Interviewer: What is the target, and where does the binder sit?

Designer: It is BioD, the ATP-dependent dethiobiotin synthetase from Actinomycetes. An 89-residue minibinder lies against an exposed strand and the neighbouring helices and loops. All structures and outcomes here are computed, not measured.

Interviewer: The target sequence is: MSRVIVVTGTDTGVGKTIATAALAVRATDRGTVTVVKPTQTGVGDTTASRDTGPPPEAWSPAEPSDADEIHRLSGCAVREFTRLPDPLAPDSAARLRDVRIPTVGEHAERVRTITADTVLVEGAGGLLVRLDTEGGTILDLAVELGAEVYVVCRAGLGTLNHTELTVGALRGRGIEPAGLIIGAWPATPGLAETCNRADLPRVTGVRMDSVIPSGAGMLDGNAFQRAARSWALHDERQANRSVLPAVR

The starting binder is: MLFNELAKQAERELFRLAEEKFGKKGLKKLDYDREIKDYKDKKGKPKRREYVSVILKNAKGNTAKLEVERIKSKDGVKRKVKMTFKRKR

Predicted structure:
């Protein structure tokens, strides 16, 4: 049974794609890695008529996707199971075009067939975004797969509130988050960002796993792969107590 | 030619041929699967596999399946495009 990691976030645009690529690089220390983006939206020609379904151009992978970026940055194998052209949540995008997309159960089945030591799954938008038209979310997928879950959050405005709500929803389904990730740390952080970074573990009870510098996605793959491990936080504040056995 | 462009052209052709063989009514994309994987062959030579499959189905249950595969290495490119058409009986 593969190790399964779900990467979710507090919102759209928090750096999930970059965080997923960084975790994928780190996971290669344990063996083979495949990254799954179950459903990619916002890739294709949005001028297509809704009356007849999407044109052929809208059905093909003509434009870069999150999976393309993850492969470029991490070098890891990637899979996509659904592409939809409209820049909407998967449920909404599928309904708009009256097309069938896989359910969360079908996604889980597909993930289980992947023969890698670690499988990472990148969510779409926030934790409760609907990935199918039956109400399935990335949270449901994480529960079904017994996944470790990382939560990507902002450094700035609103992050304490949104992250606590996200963590609460995970805990409500019996999942303790494996860690928080700040997906884009500014080069010149202000007071709010600095305080939030310190406060996020305090208010959620979840450790900060890593802090990724803003602009990391502009690196080429070799540079990204060399840098990704340095973004993980060492547990220096914890290491001097010998309360827990080392498990590395 | 970029793989995404090859796959797009092949998907357009799949749709056109499916319409010609089965008619346009109810023809929809049923399934999609895409993979990109870097690996080394048995001699340690780096290769990239790029893959797409697409299944179309119409209201009568007729199906059209496309598979596009490209293996890229320093020595060149090998590619395969396969289409299968099945009528429901």
């Amino acid at each position: 049974m593969s190790r399964v990691i779900v990467v979710t976030g507090t919102d759209t645009g928090v750096g999930k794609t970059i965080a997923t690529a960084a975790l994928a690089v780190r996971a290669t220390d344990r063996g083979t890695v495949t990254v799954v983006k179950p459903t990619q939206t916002g890739v294709g020609d949005t001028t297509a008529s809704r009356d007849t379904g999407p044109p052929p151009e809208a059905w093909s992978p003509a434009e870069p996707s999150d999976a393309d970026e993850i492969h470029r940055l991490s070098g890891c194998a990637v899979r996509e199971f659904t592409r939809l052209p409209d820049p909407l949540a998967p449920d909404s995008a599928a309904r708009l075009r009256d097309v069938r997309i896989p359910t969360v159960g079908e996604h889980a089945e597909r993930v289980r067939t992947i023969t890698a030591d670690t499988v990472l799954v990148e969510g779409a938008g926030g934790l409760l975004v609907r990935l199918d038209t039956e109400g399935g979310t990335i949270l449901d997928l994480a529960v079904e797969l017994g996944a470790e879950v990382y939560v990507v959050c902002r450094a700035g405005l609103g992050t304490l509130n949104h992250t606590e709500l996200t963590v609460g929803a995970l805990r409500g389904r019996g999942i303790e988050p494996a860690g928080l990730i700040i997906g884009a740390w500014p080069a010149t952080p202000g007071l709010a960002e600095t305080c939030n970074r310190a406060d996020l573990p305090r208010v959620t009870g979840v450790r900060m796993d890593s802090v990724i510098p803003s602009g990391a996605g502009m690196l080429d793959g070799n540079a990204f792969q060399r840098a990704a491990r340095s973004w993980a936080l060492h547990d220096e504040r914890q290491a001097n107590r010998s309360v827990l056995p080392a498990v590395r | 030619m970029l793989f995404n462009e090859l796959a797009k052209q092949a998907e357009r052709e799949l749709f056109r041929l499916a319409e010609e063989k089965f008619g346009k009514k109810g023809l929809k994309k049923l399934d999609y699967d895409r993979e990109i994987k870097d690996y080394k062959d048995k001699k340690g030579k780096p290769k990239r596999r790029e893959y797409v499959s697409v299944i179309l189905k119409n209201a009568k249950g007729n199906t059209a399946k496309l598979e596009v595969e490209r293996i890229k290495s320093k020595d060149g490119v090998k590619r395969k495009v396969k289409m299968t058409f099945k009528r429901k009986r």

The first design is F15M/R34K. F15, on the binder's first helix, has no steady contact. R34, on its first strand, forms salt bridges with target D68 and E80. Do the swaps damage predicted binding?

Designer: They don't; it is stable. K34 keeps the D68 bridge and backbone pairing with E80 but loses the E80 bridge. New contacts in a shifted pose may compensate. The start remains the running best.

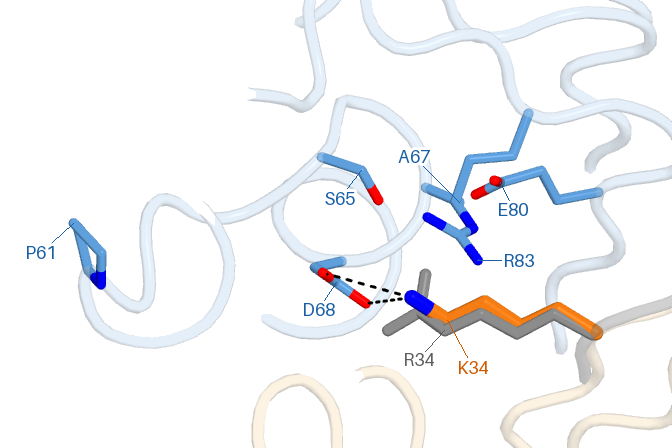
R34K near target D68, E80 and R83, with the old side chain gray, the new one orange and target residues blue. Each close-up shows one of several predicted models, with close polar atoms joined by dashes; the text goes by what most predictions agree on, which may be fewer bonds.

Interviewer: R34K/R48Y also changes a second-strand arginine that rests on target H71. Does the grip weaken or strengthen?

Designer: It is predicted to weaken. Y48 still meets H71, but the pose shifts and binder D38 loses its hydrogen bond to that histidine. Since K34 is tolerated in the previous design, tyrosine is the likelier cause.

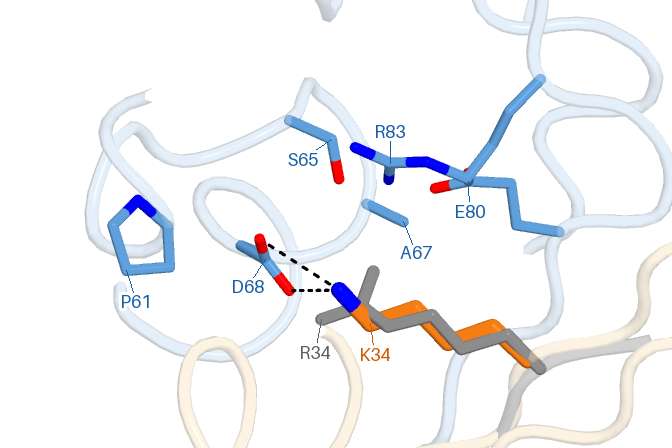
R34K beside target S65, D68, E80 and R83.

Interviewer: Binder E35, on the first strand, lies against target R79. What does E35D do to affinity?

Designer: It lowers predicted affinity, and no reliable pose emerges. Aspartate keeps the charge but may be too short to lie along the arginine.

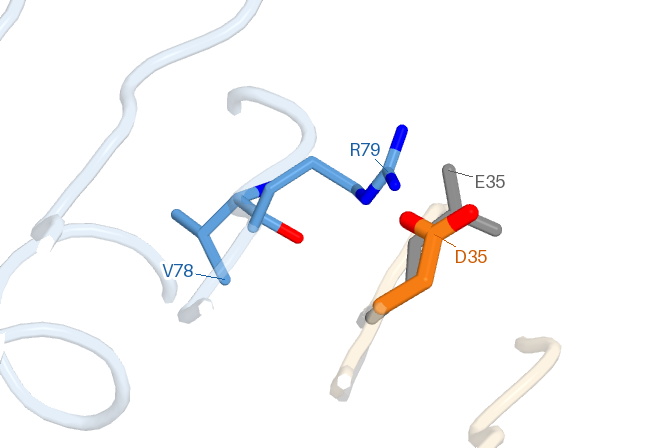
E35D beside target V78 and R79.

Interviewer: L14, in the binder's first helix, makes no lasting target contact. How would you classify L14A?

Designer: As affinity-enhancing in the prediction. A14 makes no lasting contact either, but the pose shifts and binder N4, A7 and E11 engage target R83. A smaller side chain may let the helix settle differently. This becomes the running best.

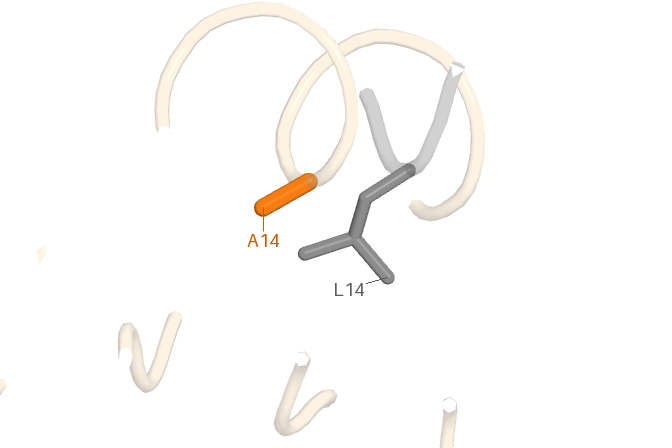
L14A, with no target residue near enough to draw.

Interviewer: L6F/K45I changes the first helix and second strand, at positions without steady target contacts. Is binding preserved?

Designer: Preserved and improved, as modelled. Neither new residue engages the target, and binder R34 loses its bridge to target D68, so the contacts don't explain the gain. Both swaps carry forward.

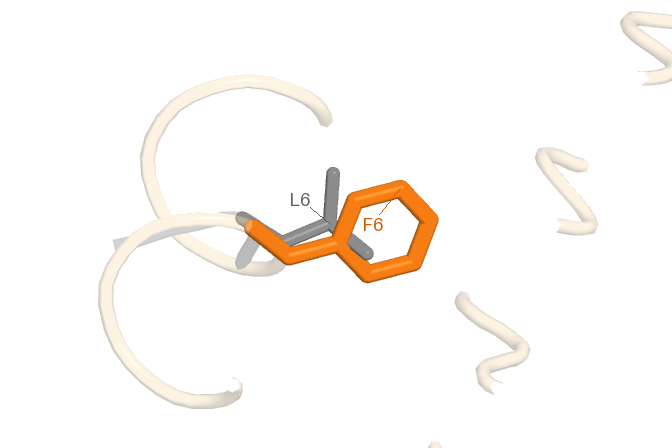
L6F, with no target residue within drawing range.

Interviewer: Binder F3, early in the helix, only grazes target D68. How would you characterise F3H?

Designer: Neutral: predicted binding is about the same. H3 settles against D68 and binder R34 regains its bridge there, while binder N4 leaves target S65. These changes may cancel out. The running best keeps F3.

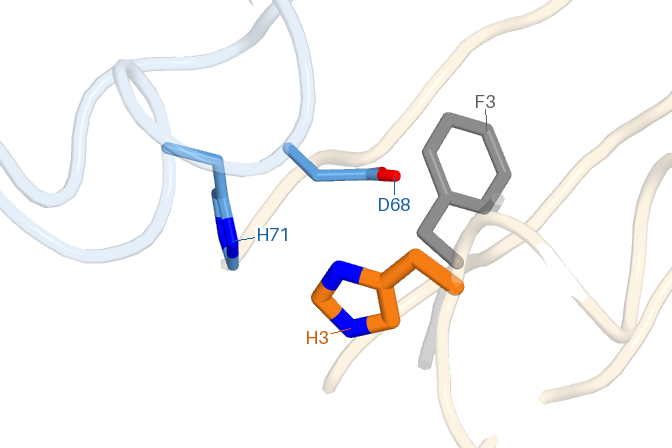
F3H beside target D68 and H71.

Interviewer: Binder R12, in the helix, touches target R50. I36, in the strand, contacts target H71 and V78 and pairs with the V78 backbone. Does R12Q/I36W damage binding?

Designer: It does; predicted binding suffers greatly, with no dependable pose. Tryptophan may be too bulky beside the paired strands, though neither swap is tested alone.

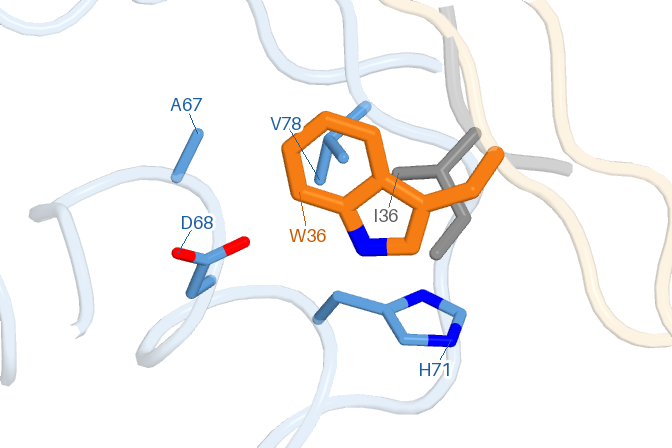
I36W among target A67, D68, H71 and V78.

Interviewer: Does I36T, at that same position by H71 and V78, loosen or tighten the grip?

Designer: It tightens the modelled grip. T36 keeps the H71 contact and backbone pairing but no longer packs against V78. Binder N4 and K8 gain contacts with the target loop at V43, G44 and T46, while some at S65 and D68 disappear. A smaller branched residue may permit that adjustment. I36T joins the running best.

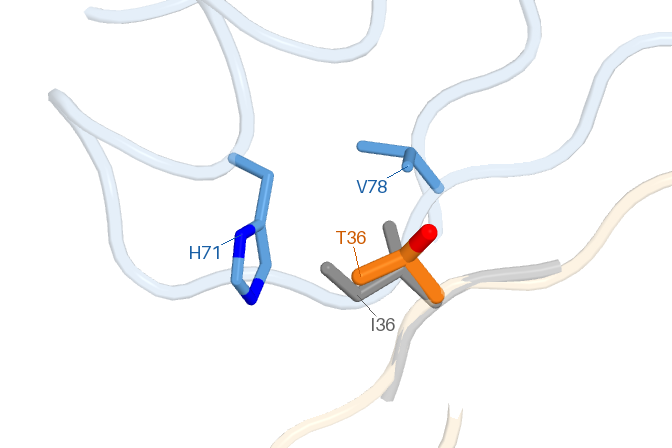
I36T beside target H71 and V78.

Interviewer: Binder R34 now bridges target D68 and E80 and hydrogen-bonds along the target strand. What does R34G do to affinity?

Designer: Predicted affinity falls sharply, and the pose is uncertain. In this background, losing the salt bridges while adding glycine's flexibility may leave the strand poorly anchored.

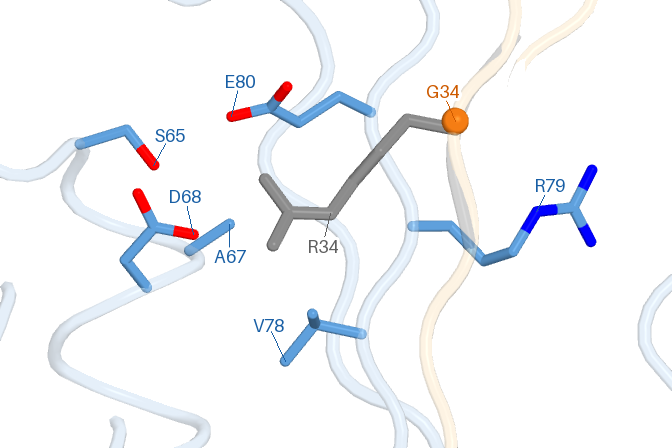
R34G laid onto the earlier design's pose, near target D68, R79 and E80.

Interviewer: Binder D33 forms a salt bridge with target R79, and E35 leans on it. Where does D33F/E35M fall?

Designer: It is strongly affinity-reducing in the prediction, without a trustworthy pose. Removing both acids probably leaves that arginine without a complementary charge, though their separate shares are unknown.

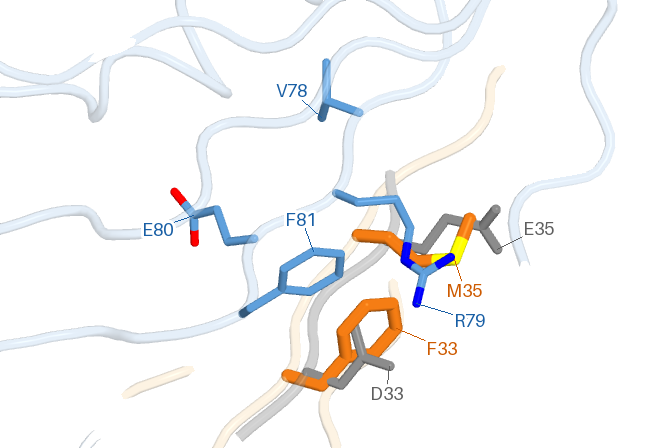
D33F/E35M laid onto the earlier design's pose, along target V78, R79, E80 and F81.

Interviewer: Binder E11 hydrogen-bonds from the helix to target T46, and R48 rests on target H71. Does binding hold up with E11L/R48S?

Designer: No, it is predicted to drop. L11 touches target T47 instead, S48 has no steady contact, and binder K8 leaves T46. Either the lost hydrogen bond or the shorter reach toward H71 could matter.

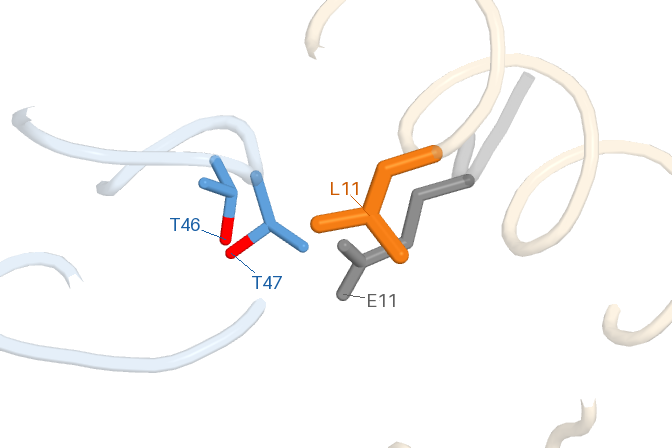
E11L beside target T46 and T47.

Interviewer: Binder T36 touches target H71 and pairs with V78. What is the effect of T36N?

Designer: Very unfavourable for predicted binding. N36 keeps the pairing and touches both residues, so the contacts offer no explanation. Asparagine may support a strand less well than threonine or isoleucine, which branch next to the backbone.

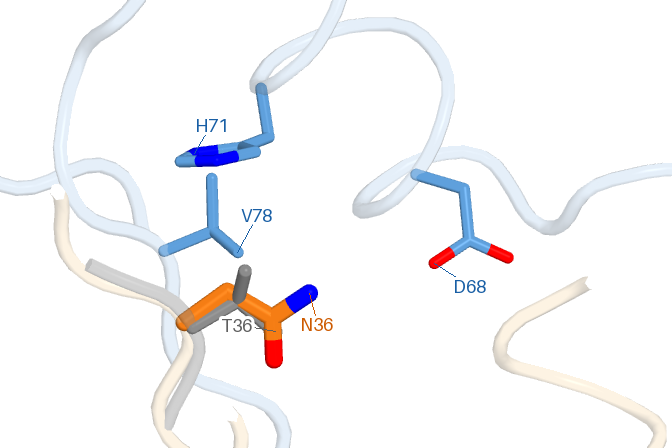
T36N near target D68, H71 and V78.

Interviewer: Binder K28, on the first strand, brushes target D98, while R48 lies against H71. Is K28H/R48N damaging?

Designer: It is; computed binding suffers badly. H28 has no stable contact, N48 scarcely reaches H71, and binder K8 and E11 lose interactions with target T46. Shortening residue 48 is a plausible cause, but it isn't isolated.

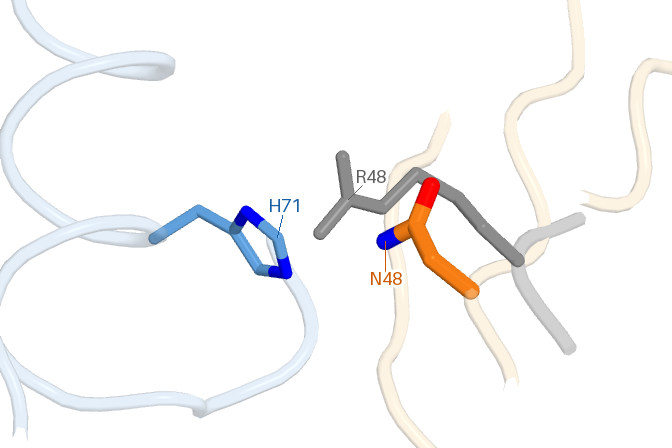
R48N beside target H71.

Interviewer: E35W replaces the glutamate lying along target R79. Is the hold weaker or stronger?

Designer: Much weaker, as modelled. W35 still meets R79, but binder N4, K8 and Y32 lose contacts with target V43, G44 and R110, respectively. Together with E35D, this suggests that both charge and length matter.

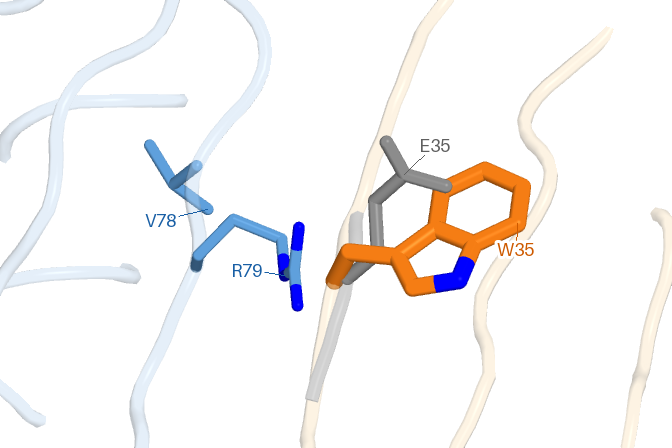
E35W beside target V78 and R79.

Interviewer: Binder N4 hydrogen-bonds to target R83 and the V43 backbone, and K29, on the strand, just skims R83. How does N4Y/K29Y affect affinity?

Designer: It greatly lowers expected affinity. The pose shifts, with Y4 against target W59 and P61, and Y29 against P55 and P56. Binder A7 and K8 lose contacts at R83, V43 and G44. The rings may favour a poorer placement.

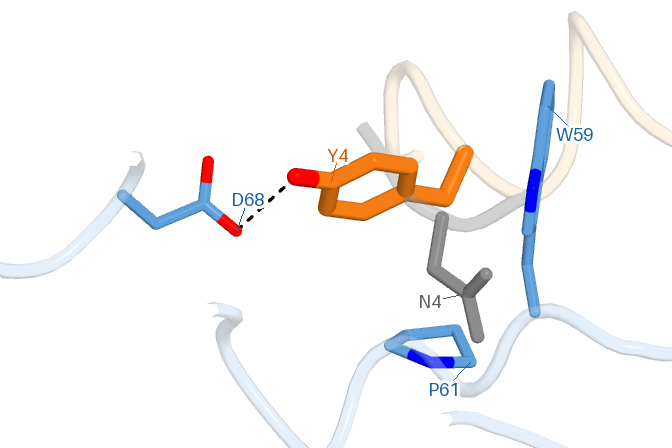
N4Y near target W59, P61 and D68, with the old binder laid onto the new pose.

Interviewer: Binder E11 hydrogen-bonds to target T46, and D38 to target H71. How does E11M/D38A classify?

Designer: As heavily affinity-reducing in the prediction, with no convincing pose. Losing polar anchors on helix and strand together is a likely reason.

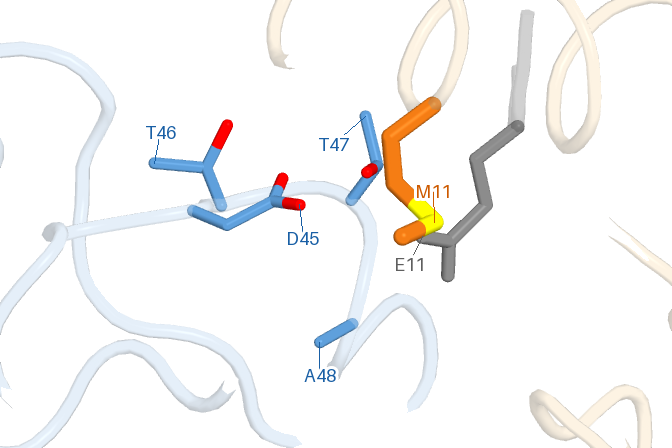
E11M near target D45, T46, T47 and A48.

Interviewer: R34G/T36I replaces the arginine bridging target D68 and E80, and the threonine beside H71 and V78. Is binding preserved?

Designer: Preserved and improved, by prediction, making this the running best. G34 and I36 keep their backbone pairing with E80 and V78, and I36 touches H71. Binder L2 gains contacts with target E63, P64 and D68, while some at the V43 to T46 loop disappear. Since R34G fares poorly beside T36, the positions appear coupled: isoleucine may steady the strand while glycine frees room near D68.

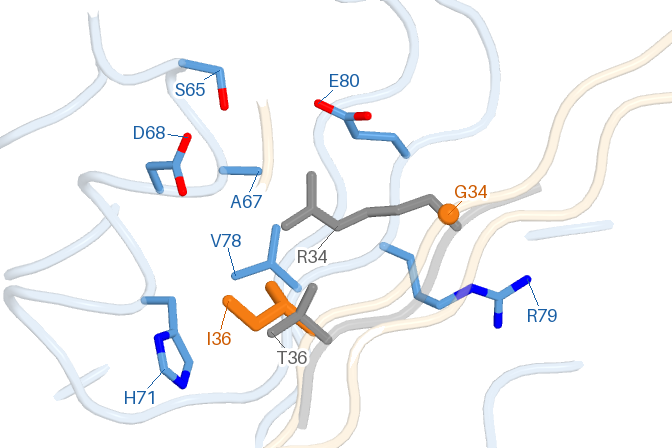
R34G/T36I near target D68, H71, V78 and E80.

Interviewer: Which design is best overall?

Designer: That one, which differs from the start by L6F/L14A/R34G/K45I. It ranks far above the start and has a confidently predicted interface. Its sequence is: MLFNEFAKQAEREAFRLAEEKFGKKGLKKLDYDGEIKDYKDKKGIPKRREYVSVILKNAKGNTAKLEVERIKSKDGVKRKVKMTFKRKR

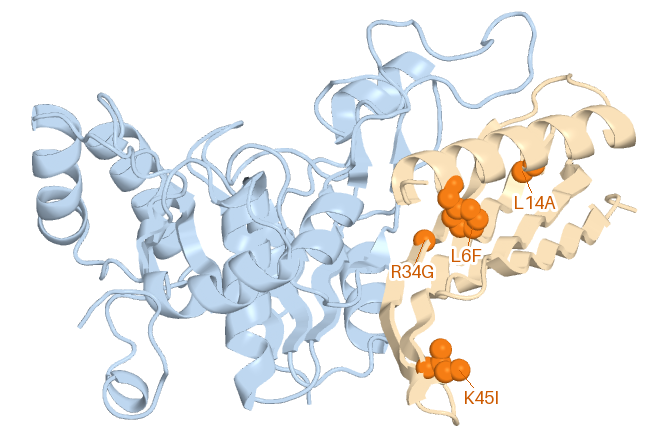
The whole final complex, with the target pale blue, the binder pale orange and side chains that differ from the start as orange spheres.

Interviewer: What does this target want from a binder?

Designer: The predictions favour a strand whose positions 34 and 36 pair with the backbone of target E80 and V78. Position 36 suits a compact branched residue: threonine with R34, or better, isoleucine with G34. Acidic D31, D33 and E35 complement target R110 and R79, Y32 lies across target E80 to R83, and D38 and the long R48 meet target H71.

On the binder's helix, they favour polar N4, K8 and E11 toward target R83 and the V43 to T46 loop, a small residue at 14, and leucine at 2 just ahead of the helix. F6 and I45 help as a pair, away from the interface.

They disfavour aspartate or tryptophan at 35, asparagine at 36, and G34 with T36. On the less certain evidence of paired swaps, they also argue against removing the acidic anchors, replacing R48, or putting large rings at 4, 29 or 36.